# Fitting a nanobody to an NTF2-related export protein

This site on an NTF2-related export protein from Mortierellaceae mixes oily and charged chemistry at close quarters. Its helices display phenylalanine, valine and leucine beside arginine and glutamate, while a neighboring strand and loops offer polar groups. A binder has to cover the nonpolar surface without stranding those charges and hydrogen bonding groups away from water.

Target sequence: MSDPLRAHIEIAATAADQFMNVYYNLHDTKREFLGRLYRDSSAILWNGNAYSGVKPFSEFIEKLPKSEHTVECYDAHPLPTADPNGAASLILNVSGTVQYKNEKSKRVFSQCFVLSMEGTSGTFYIWSDCFRFV

Starting nanobody: EVQLVESGGGVVQPGRSLRLSCAASGFTITHAIMSWVRQAPGKGLEWIGDILMADYTIYNPSLKSLVTISRDDSTNTLYLQMNSLRAEDTAIYYCAKSVGPDGLEFDLWGKGTLVTVSS

Predicted complex (target, then binder):
Amino acid sequence: MSDPLRAHIEIAATAADQFMNVYYNLHDTKREFLGRLYRDSSAILWNGNAYSGVKPFSEFIEKLPKSEHTVECYDAHPLPTADPNGAASLILNVSGTVQYKNEKSKRVFSQCFVLSMEGTSGTFYIWSDCFRFV
Amino acid sequence: EVQLVESGGGVVQPGRSLRLSCAASGFTITHAIMSWVRQAPGKGLEWIGDILMADYTIYNPSLKSLVTISRDDSTNTLYLQMNSLRAEDTAIYYCAKSVGPDGLEFDLWGKGTLVTVSS
């Protein structure tokens, strides 16, 4: 019963769980380090605003109020074609809510990541990030 | 006193493995973002990787070395496992306490430990 595709999907789901837990916890509790998950080559779109480079994006993100993200659902799938950097890649779609400290109501968000694996370690960095309030 | 002390460097043959240690005192490493960096002779600093919360690790994608970062909470010690070492891995290796979004921003680092890969 070793199906290469099924094994690859299970690895992607495990990686997605670990990544999401780290990403949103970092965003909410240690936001100054969030940029460590990105690279200067990462493609970043935040509510239609493009950011190029970790530093400009980090400066923007740190201006947001204190947040509490709640993931409502997600889907993860390995890229079915050639990976962008010669390493394993996956698509991660997240839907949830975020509560900002200075706001009475939660905001609904959608966030799509393309993650690329670093070497043989089995951990990922953000190759692409598209975030928007819905 | 807050400090980081690296150890485990030395002379090794190509193709062999080496584990470096970094003992931290004066703070708890699991409450910080910790990094390894290195400096080859005549070169600038090269970021190797970070260890984040829940032992989530990230690595320099340009680095060709086979490395793994880990830590031991009970001994407050950070580790760098290096496998299949090559002459290009000759460098002084530092552990560091990270600040900010940039992989080369640190507020504390050790004196380093020299690794020489040669026949």
């Amino acid at each position: 019963m070793s199906d290469p595709l099924r094994a690859h999907i299970e690895i992607a789901a495990t990686a997605a769980d670990q990544f999401m837990n780290v990403y949103y916890n970092l965003h909410d509790t240690k936001r100054e380090f969030l940029g460590r998950l990105y690279r200067d080559s990462s493609a970043i779109l935040w509510n239609g605003n493009a950011y190029s480079g970790v530093k400009p994006f980090s400066e923007f993100i740190e201006k947001l109020p204190k947040s509490e993200h709640t993931v409502e659902c997600y889907d993860a799938h390995p890229l079915p074609t050639a990976d962008p950097n010669g390493a394993a890649s996956l698509i991660l779609n997240v839907s949830g809510t975020v509560q900002y400290k200075n706001e009475k109501s939660k905001r609904v968000f959608s966030q799509c990541f393309v993650l690329s694996m670093e070497g043989t370690s089995g951990t990922f960095y953000i190759w692409s990030d598209c975030f928007r309030f819905v | 006193e807050v400090q980081l002390v690296e150890s485990g460097g030395g002379v090794v043959q190509p193709g062999r493995s080496l584990r470096l240690s970094c003992a931290a005192s004066g703070f708890t490493i699991t409450h910080a973002i910790m990094s390894w960096v290195r400096q080859a002779p005549g070169k600038g600093l090269e970021w190797i990787g970070d260890i984040l919360m829940a032992d989530y690790t990230i690595y320099n994608p340009s680095l060709k070395s086979l490395v793994t970062i880990s830590r031991d909470d009970s001994t407050n010690t950070l580790y760098l496992q290096m496998n299949s070492l090559r002459a290009e891995d000759t460098a002084i290796y530092y552990c560091a306490k990270s600040v900010g979004p940039d992989g080369l921003e640190f507020d504390l680092w050790g004196k380093g430990t020299l690794v020489t890969v040669s026949s």

Every structure and binding effect described here is predicted by computation, not measured. Residues are numbered sequentially along each chain, without an antibody numbering scheme. Each variant is built on the current lead, which at first is the starting nanobody.

## The helical face and the three CDRs

The variant carrying I33→W, Y59→N and V99→W has far lower predicted affinity than the current lead. In the lead, I33 of CDR1 rests against target F33, V99 of CDR3 grazes target F33 and R36, and Y59 of CDR2 meets target S121 and R39. The variant has no reliable pose. Two tryptophans beside the same phenylalanine may be too bulky, although the loss of the tyrosine ring could also matter.

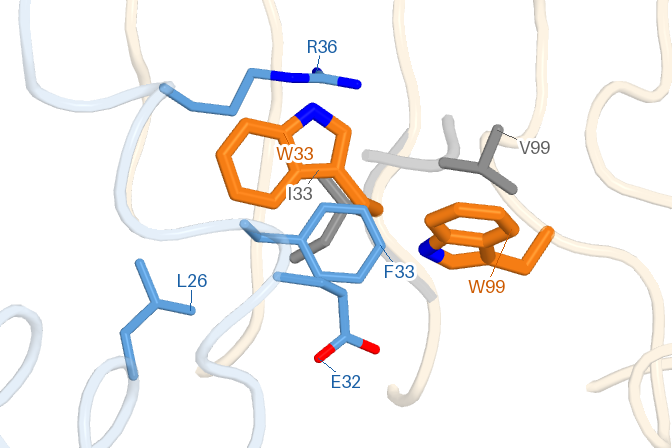
I33→W and V99→W are laid onto the lead's pose near target L26, F33 and R36, with old side chains gray, new ones orange and target residues blue. The close-ups each come from a single predicted structure, whose polar contacts are dashed; a bond that most other predictions lack is treated as absent in the text.

Modelled together, Y56→W, I58→M and G100→D hurt binding severely. The lead's Y56, in CDR2, nestles among target Q18, F19, V22 and L37 and hydrogen bonds to the backbone of target F124. Binder I58 leans on target R36, which also bonds to the backbone of binder G100. With no trustworthy new structure, the cause is an inference: tryptophan is larger and lacks the hydroxyl, and aspartate may restrict a bend that glycine allows.

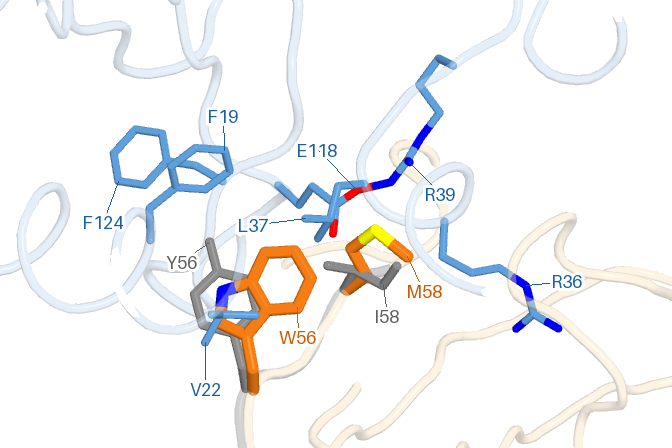
Y56→W and I58→M are overlaid on the lead's pose beside target F19, V22, R36, L37 and F124.

For M53→F, Y56→R and P101→L, the computed verdict is much weaker binding. Binder M53 normally lies against target N25 and L26, and P101 in CDR3 against target S58. The variant cannot be placed with confidence, plausibly because arginine brings a charge into the largely nonpolar niche of the tyrosine.

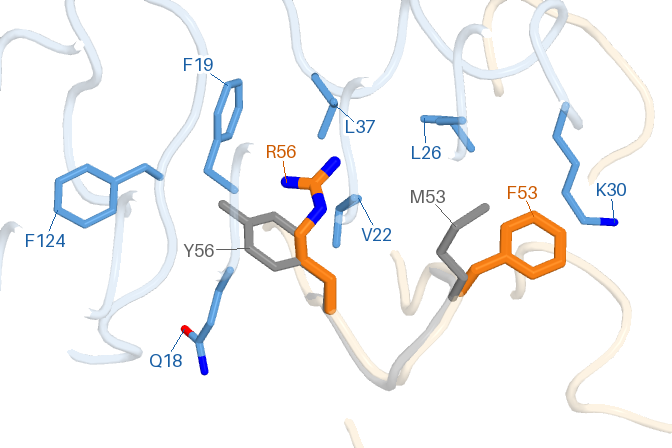
M53→F and Y56→R are set onto the lead's pose among target F19, V22, L26 and L37.

Grafting I58→L and D102→E onto the current lead improves its predicted grip, and this variant becomes the lead. Leucine branches farther from the backbone than isoleucine, and binder L58 reaches target L37 as well as R36. Binder E102 keeps the backbone hydrogen bond to target R36, though it sits near the like charge of target D40. Binder P101 also gains contact with target G35 and bonds to the backbone of target R36. Better packing is a reasonable explanation, but the two mutations are not separated here.

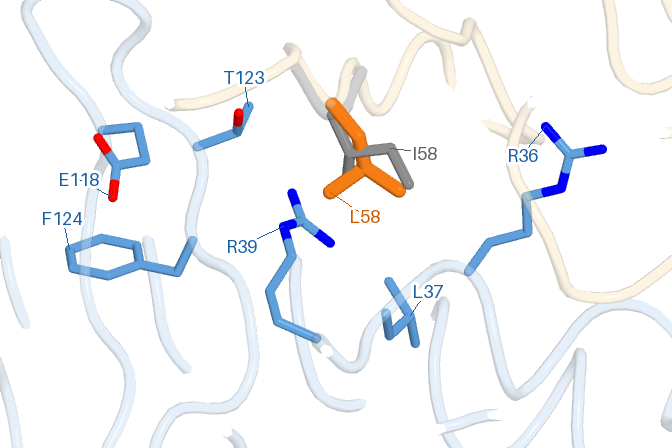
I58→L is shown with target R36, L37 and T123.

## CDR2 and the nonpolar patch

Predicted affinity falls far below the new lead's with M53→L, Y59→K and S98→D. In the lead, M53 spans target V22, N25 and L26, the Y59 backbone bonds to target R39, and S98 in CDR3 hydrogen bonds to target R36. No dependable pose emerges. Lysine may be unwelcome near R39, and offering R36 another acid does not rescue the combination.

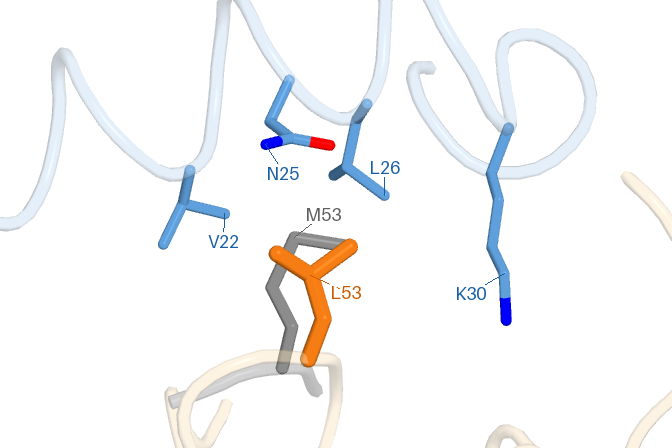
M53→L appears beside target V22, N25, L26 and K30.

When Y56→R, T57→S and P101→A are evaluated, computed binding suffers badly. These positions supply the ring against target F19 and V22, a backbone bond to target T123, and contact with target G35 and S58, respectively. The variant's placement is uncertain. Serine could in principle keep a backbone bond, so suspicion falls more on the lost aromatic ring and the lost rigidity of proline.

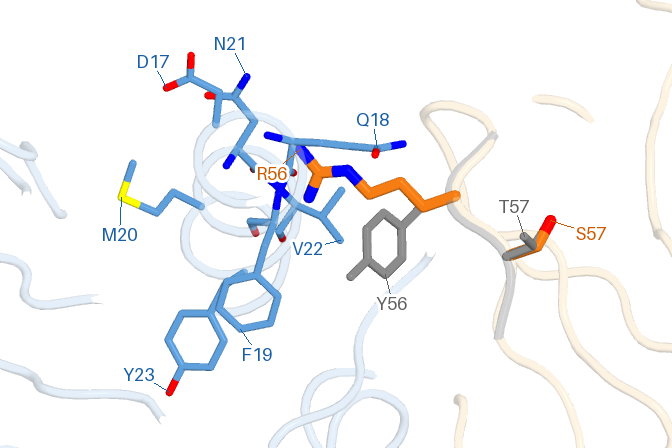
Y56→R and T57→S are superimposed on the lead's pose near target Q18, F19 and V22.

The prediction for Y56→M, V99→A and E102→G is much worse binding, with no settled pose. Methionine is nonpolar, but it cannot reproduce tyrosine's flat ring or its hydrogen bond to target F124, so greasiness alone may be insufficient. Trimming two CDR3 side chains near target R36 could also slacken that loop.

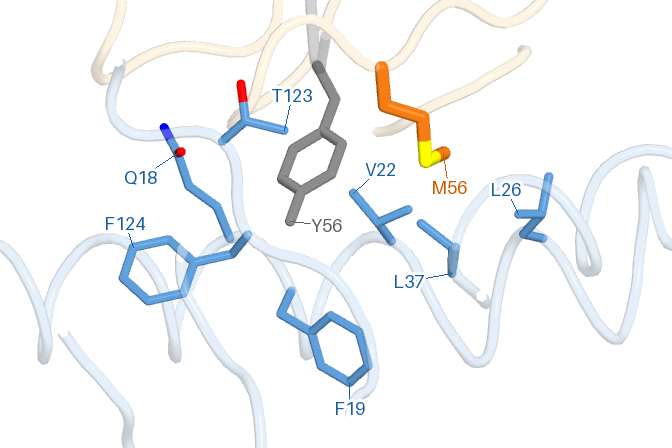
Y56→M is drawn among target Q18, F19, V22, L37 and F124.

## Around target F33 and R36

Adding A54→G, V99→Q and E102→S loosens the lead's modelled grip. Binder position 54 has no steady contact before or after, Q99 only brushes target F33 and R36, and S102 keeps the backbone bond to R36. Binder Y59 even gains a backbone bond to target E118, so the contacts do not explain the decline.

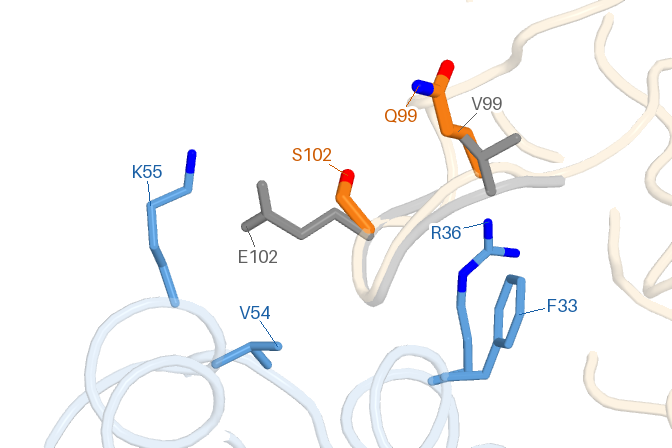
E102→S and V99→Q are shown with target F33, R36, V54 and K55.

With S35→T and E102→D, predicted affinity is about the same, and the lead stays. Either residue at binder position 35, in CDR1, only skims target R36. Binder D102 loses the backbone bond to that arginine, and the bonds from binder Y59 to target R39 and from binder P101 to the R36 backbone also disappear. These particular bonds seem dispensable.

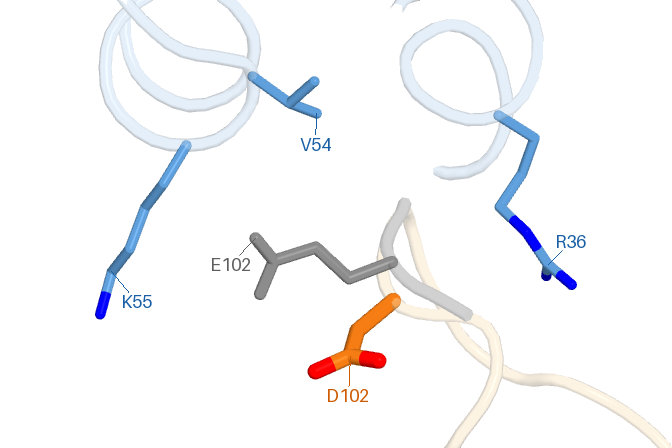
E102→D is pictured near target R36, V54 and K55.

In the computed comparison, I33→Y with V99→A hurts binding greatly. Both positions face target F33 in the lead, and the variant yields no credible complex. As with tryptophan earlier, an aromatic ring at binder position 33 may crowd the phenylalanine, though the alanine cannot be cleared of blame.

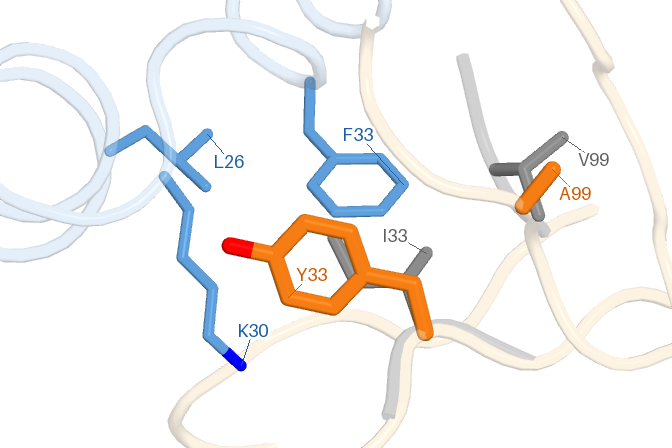
I33→Y and V99→A are placed on the lead's pose beside target L26, K30 and F33.

The verdict on D50→E and P101→Q is a steep drop in expected binding. The lead's D50, in CDR2, forms a salt bridge with target R36, while its P101 bonds to that arginine's backbone. The new arrangement is unresolved. Glutamate keeps the charge but may overshoot the salt bridge, and glutamine gives up proline's constraint on the loop.

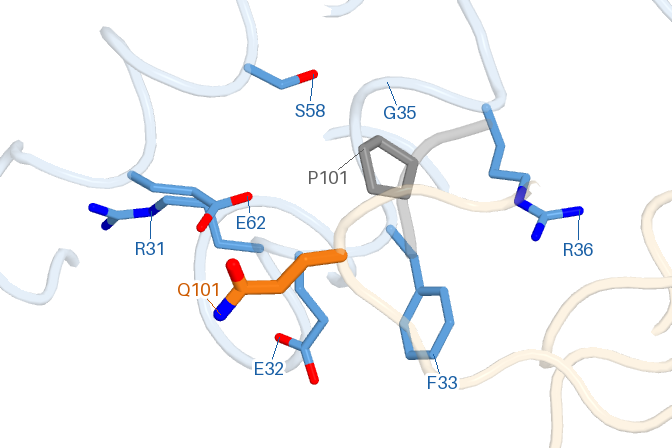
P101→Q is seen with target G35, R36 and S58.

Introducing I33→T, S35→T and G103→P tightens the predicted grip, and all three pass into a new lead. Binder T33 still rests on target F33, while T35 and P103, like their predecessors, scarcely reach target R36. Binder E102 no longer sits near target D40, the bond from binder P101 to R36 shifts off the arginine's backbone, and binder Y59 loses its bond to target R39. A stiffer CDR3 and less charge repulsion may help, but no single mutation can take the credit.

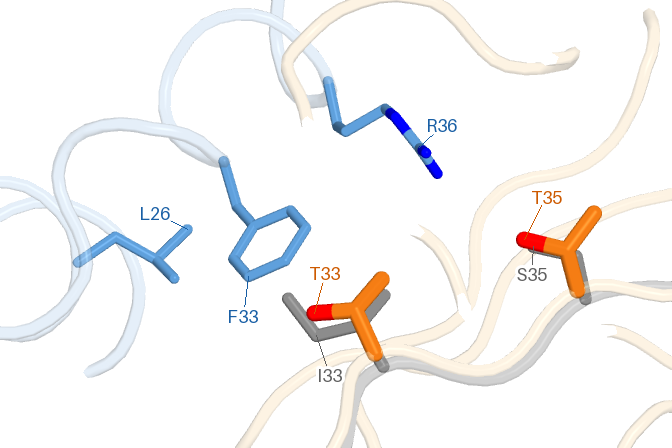
I33→T and S35→T are shown near target L26, F33 and R36.

## CDR2 along the target's loop and strand

The A54→W, Y59→E and E102→Y variant shows far lower computed affinity than the current lead. In that lead, A54 lightly touches target N21 and V22, Y59 lies on target S121, and the E102 backbone bonds to target R36. No convincing pose is found. Tryptophan may not fit against the helix, and glutamate replaces a ring with a charge in the neighborhood of target E118.

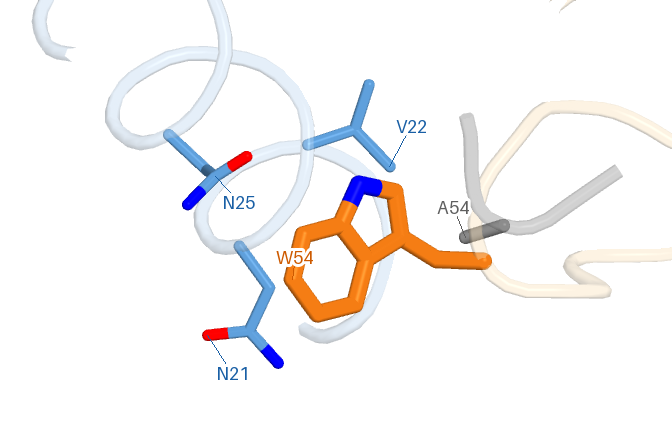
A54→W is drawn beside target N21, V22 and N25.

Evaluated together, Y59→F, V99→T and E102→D help predicted binding, and the variant takes over as lead. Binder F59 stays on target S121 and adds a backbone hydrogen bond to target T123, suggesting that the ring suffices without its hydroxyl. Binder T99 remains peripheral. Binder D102 gives up the backbone bond to target R36, while P103 settles against that arginine. E102→D was part of a neutral variant earlier, which hints that the gain comes from the other mutations.

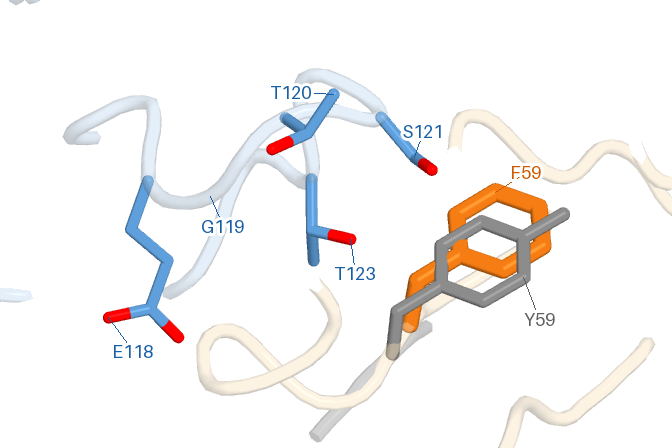
Y59→F appears with target E118, T120, S121 and T123.

For Y56→N, L58→V and S98→G, the modelled result is far worse binding, and the lead stands. The pose is unreliable, but each mutation shrinks a contacting side chain. Asparagine probably cannot cover target F19 and V22, valine may fall short of target L37 and T123, and glycine has no hydroxyl to offer target R36.

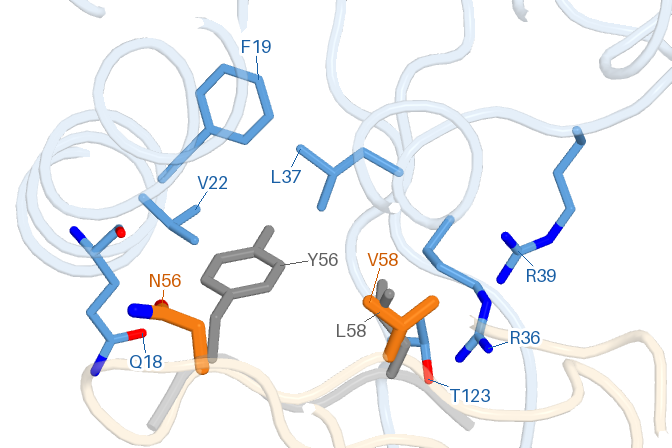
Y56→N and L58→V are mapped onto the lead's pose among target F19, V22, R36, L37 and T123.

## The whole interface

The best design carries I33→T, S35→T, I58→L, Y59→F, V99→T and G103→P, with position 102 back at aspartate. It is predicted to bind far better than the starting nanobody, and its interface is modelled with confidence.

Final sequence: EVQLVESGGGVVQPGRSLRLSCAASGFTITHATMTWVRQAPGKGLEWIGDILMADYTLFNPSLKSLVTISRDDSTNTLYLQMNSLRAEDTAIYYCAKSTGPDPLEFDLWGKGTLVTVSS

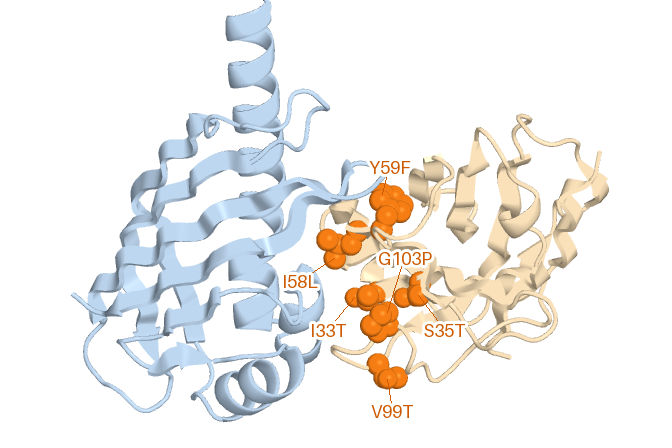
The final complex shows the target in pale blue and the binder in pale orange, with side chains that differ from the start as orange spheres.

The predictions favor a binder that covers the nonpolar patch and surrounds target R36. On the binder, that means tyrosine at 56, to lie against target F19, V22 and L37 while bonding to the F124 backbone, flanked by methionine at 53, leucine at 58 and an aromatic ring at 59. Around the arginine, they favor aspartate at binder position 50 for the salt bridge, serine at 98 for a hydrogen bond, and a CDR3 shaped by G100, P101 and P103. A compact side chain at binder position 33 suits target F33, and either acid is tolerated at 102.

The changes to avoid are replacing binder Y56 or P101, putting large rings at 33 or 54, and swapping the ring at 59 for a small polar or charged side chain. Because the mutations come in groups, these preferences are inferred from patterns across variants and are firmest at position 56.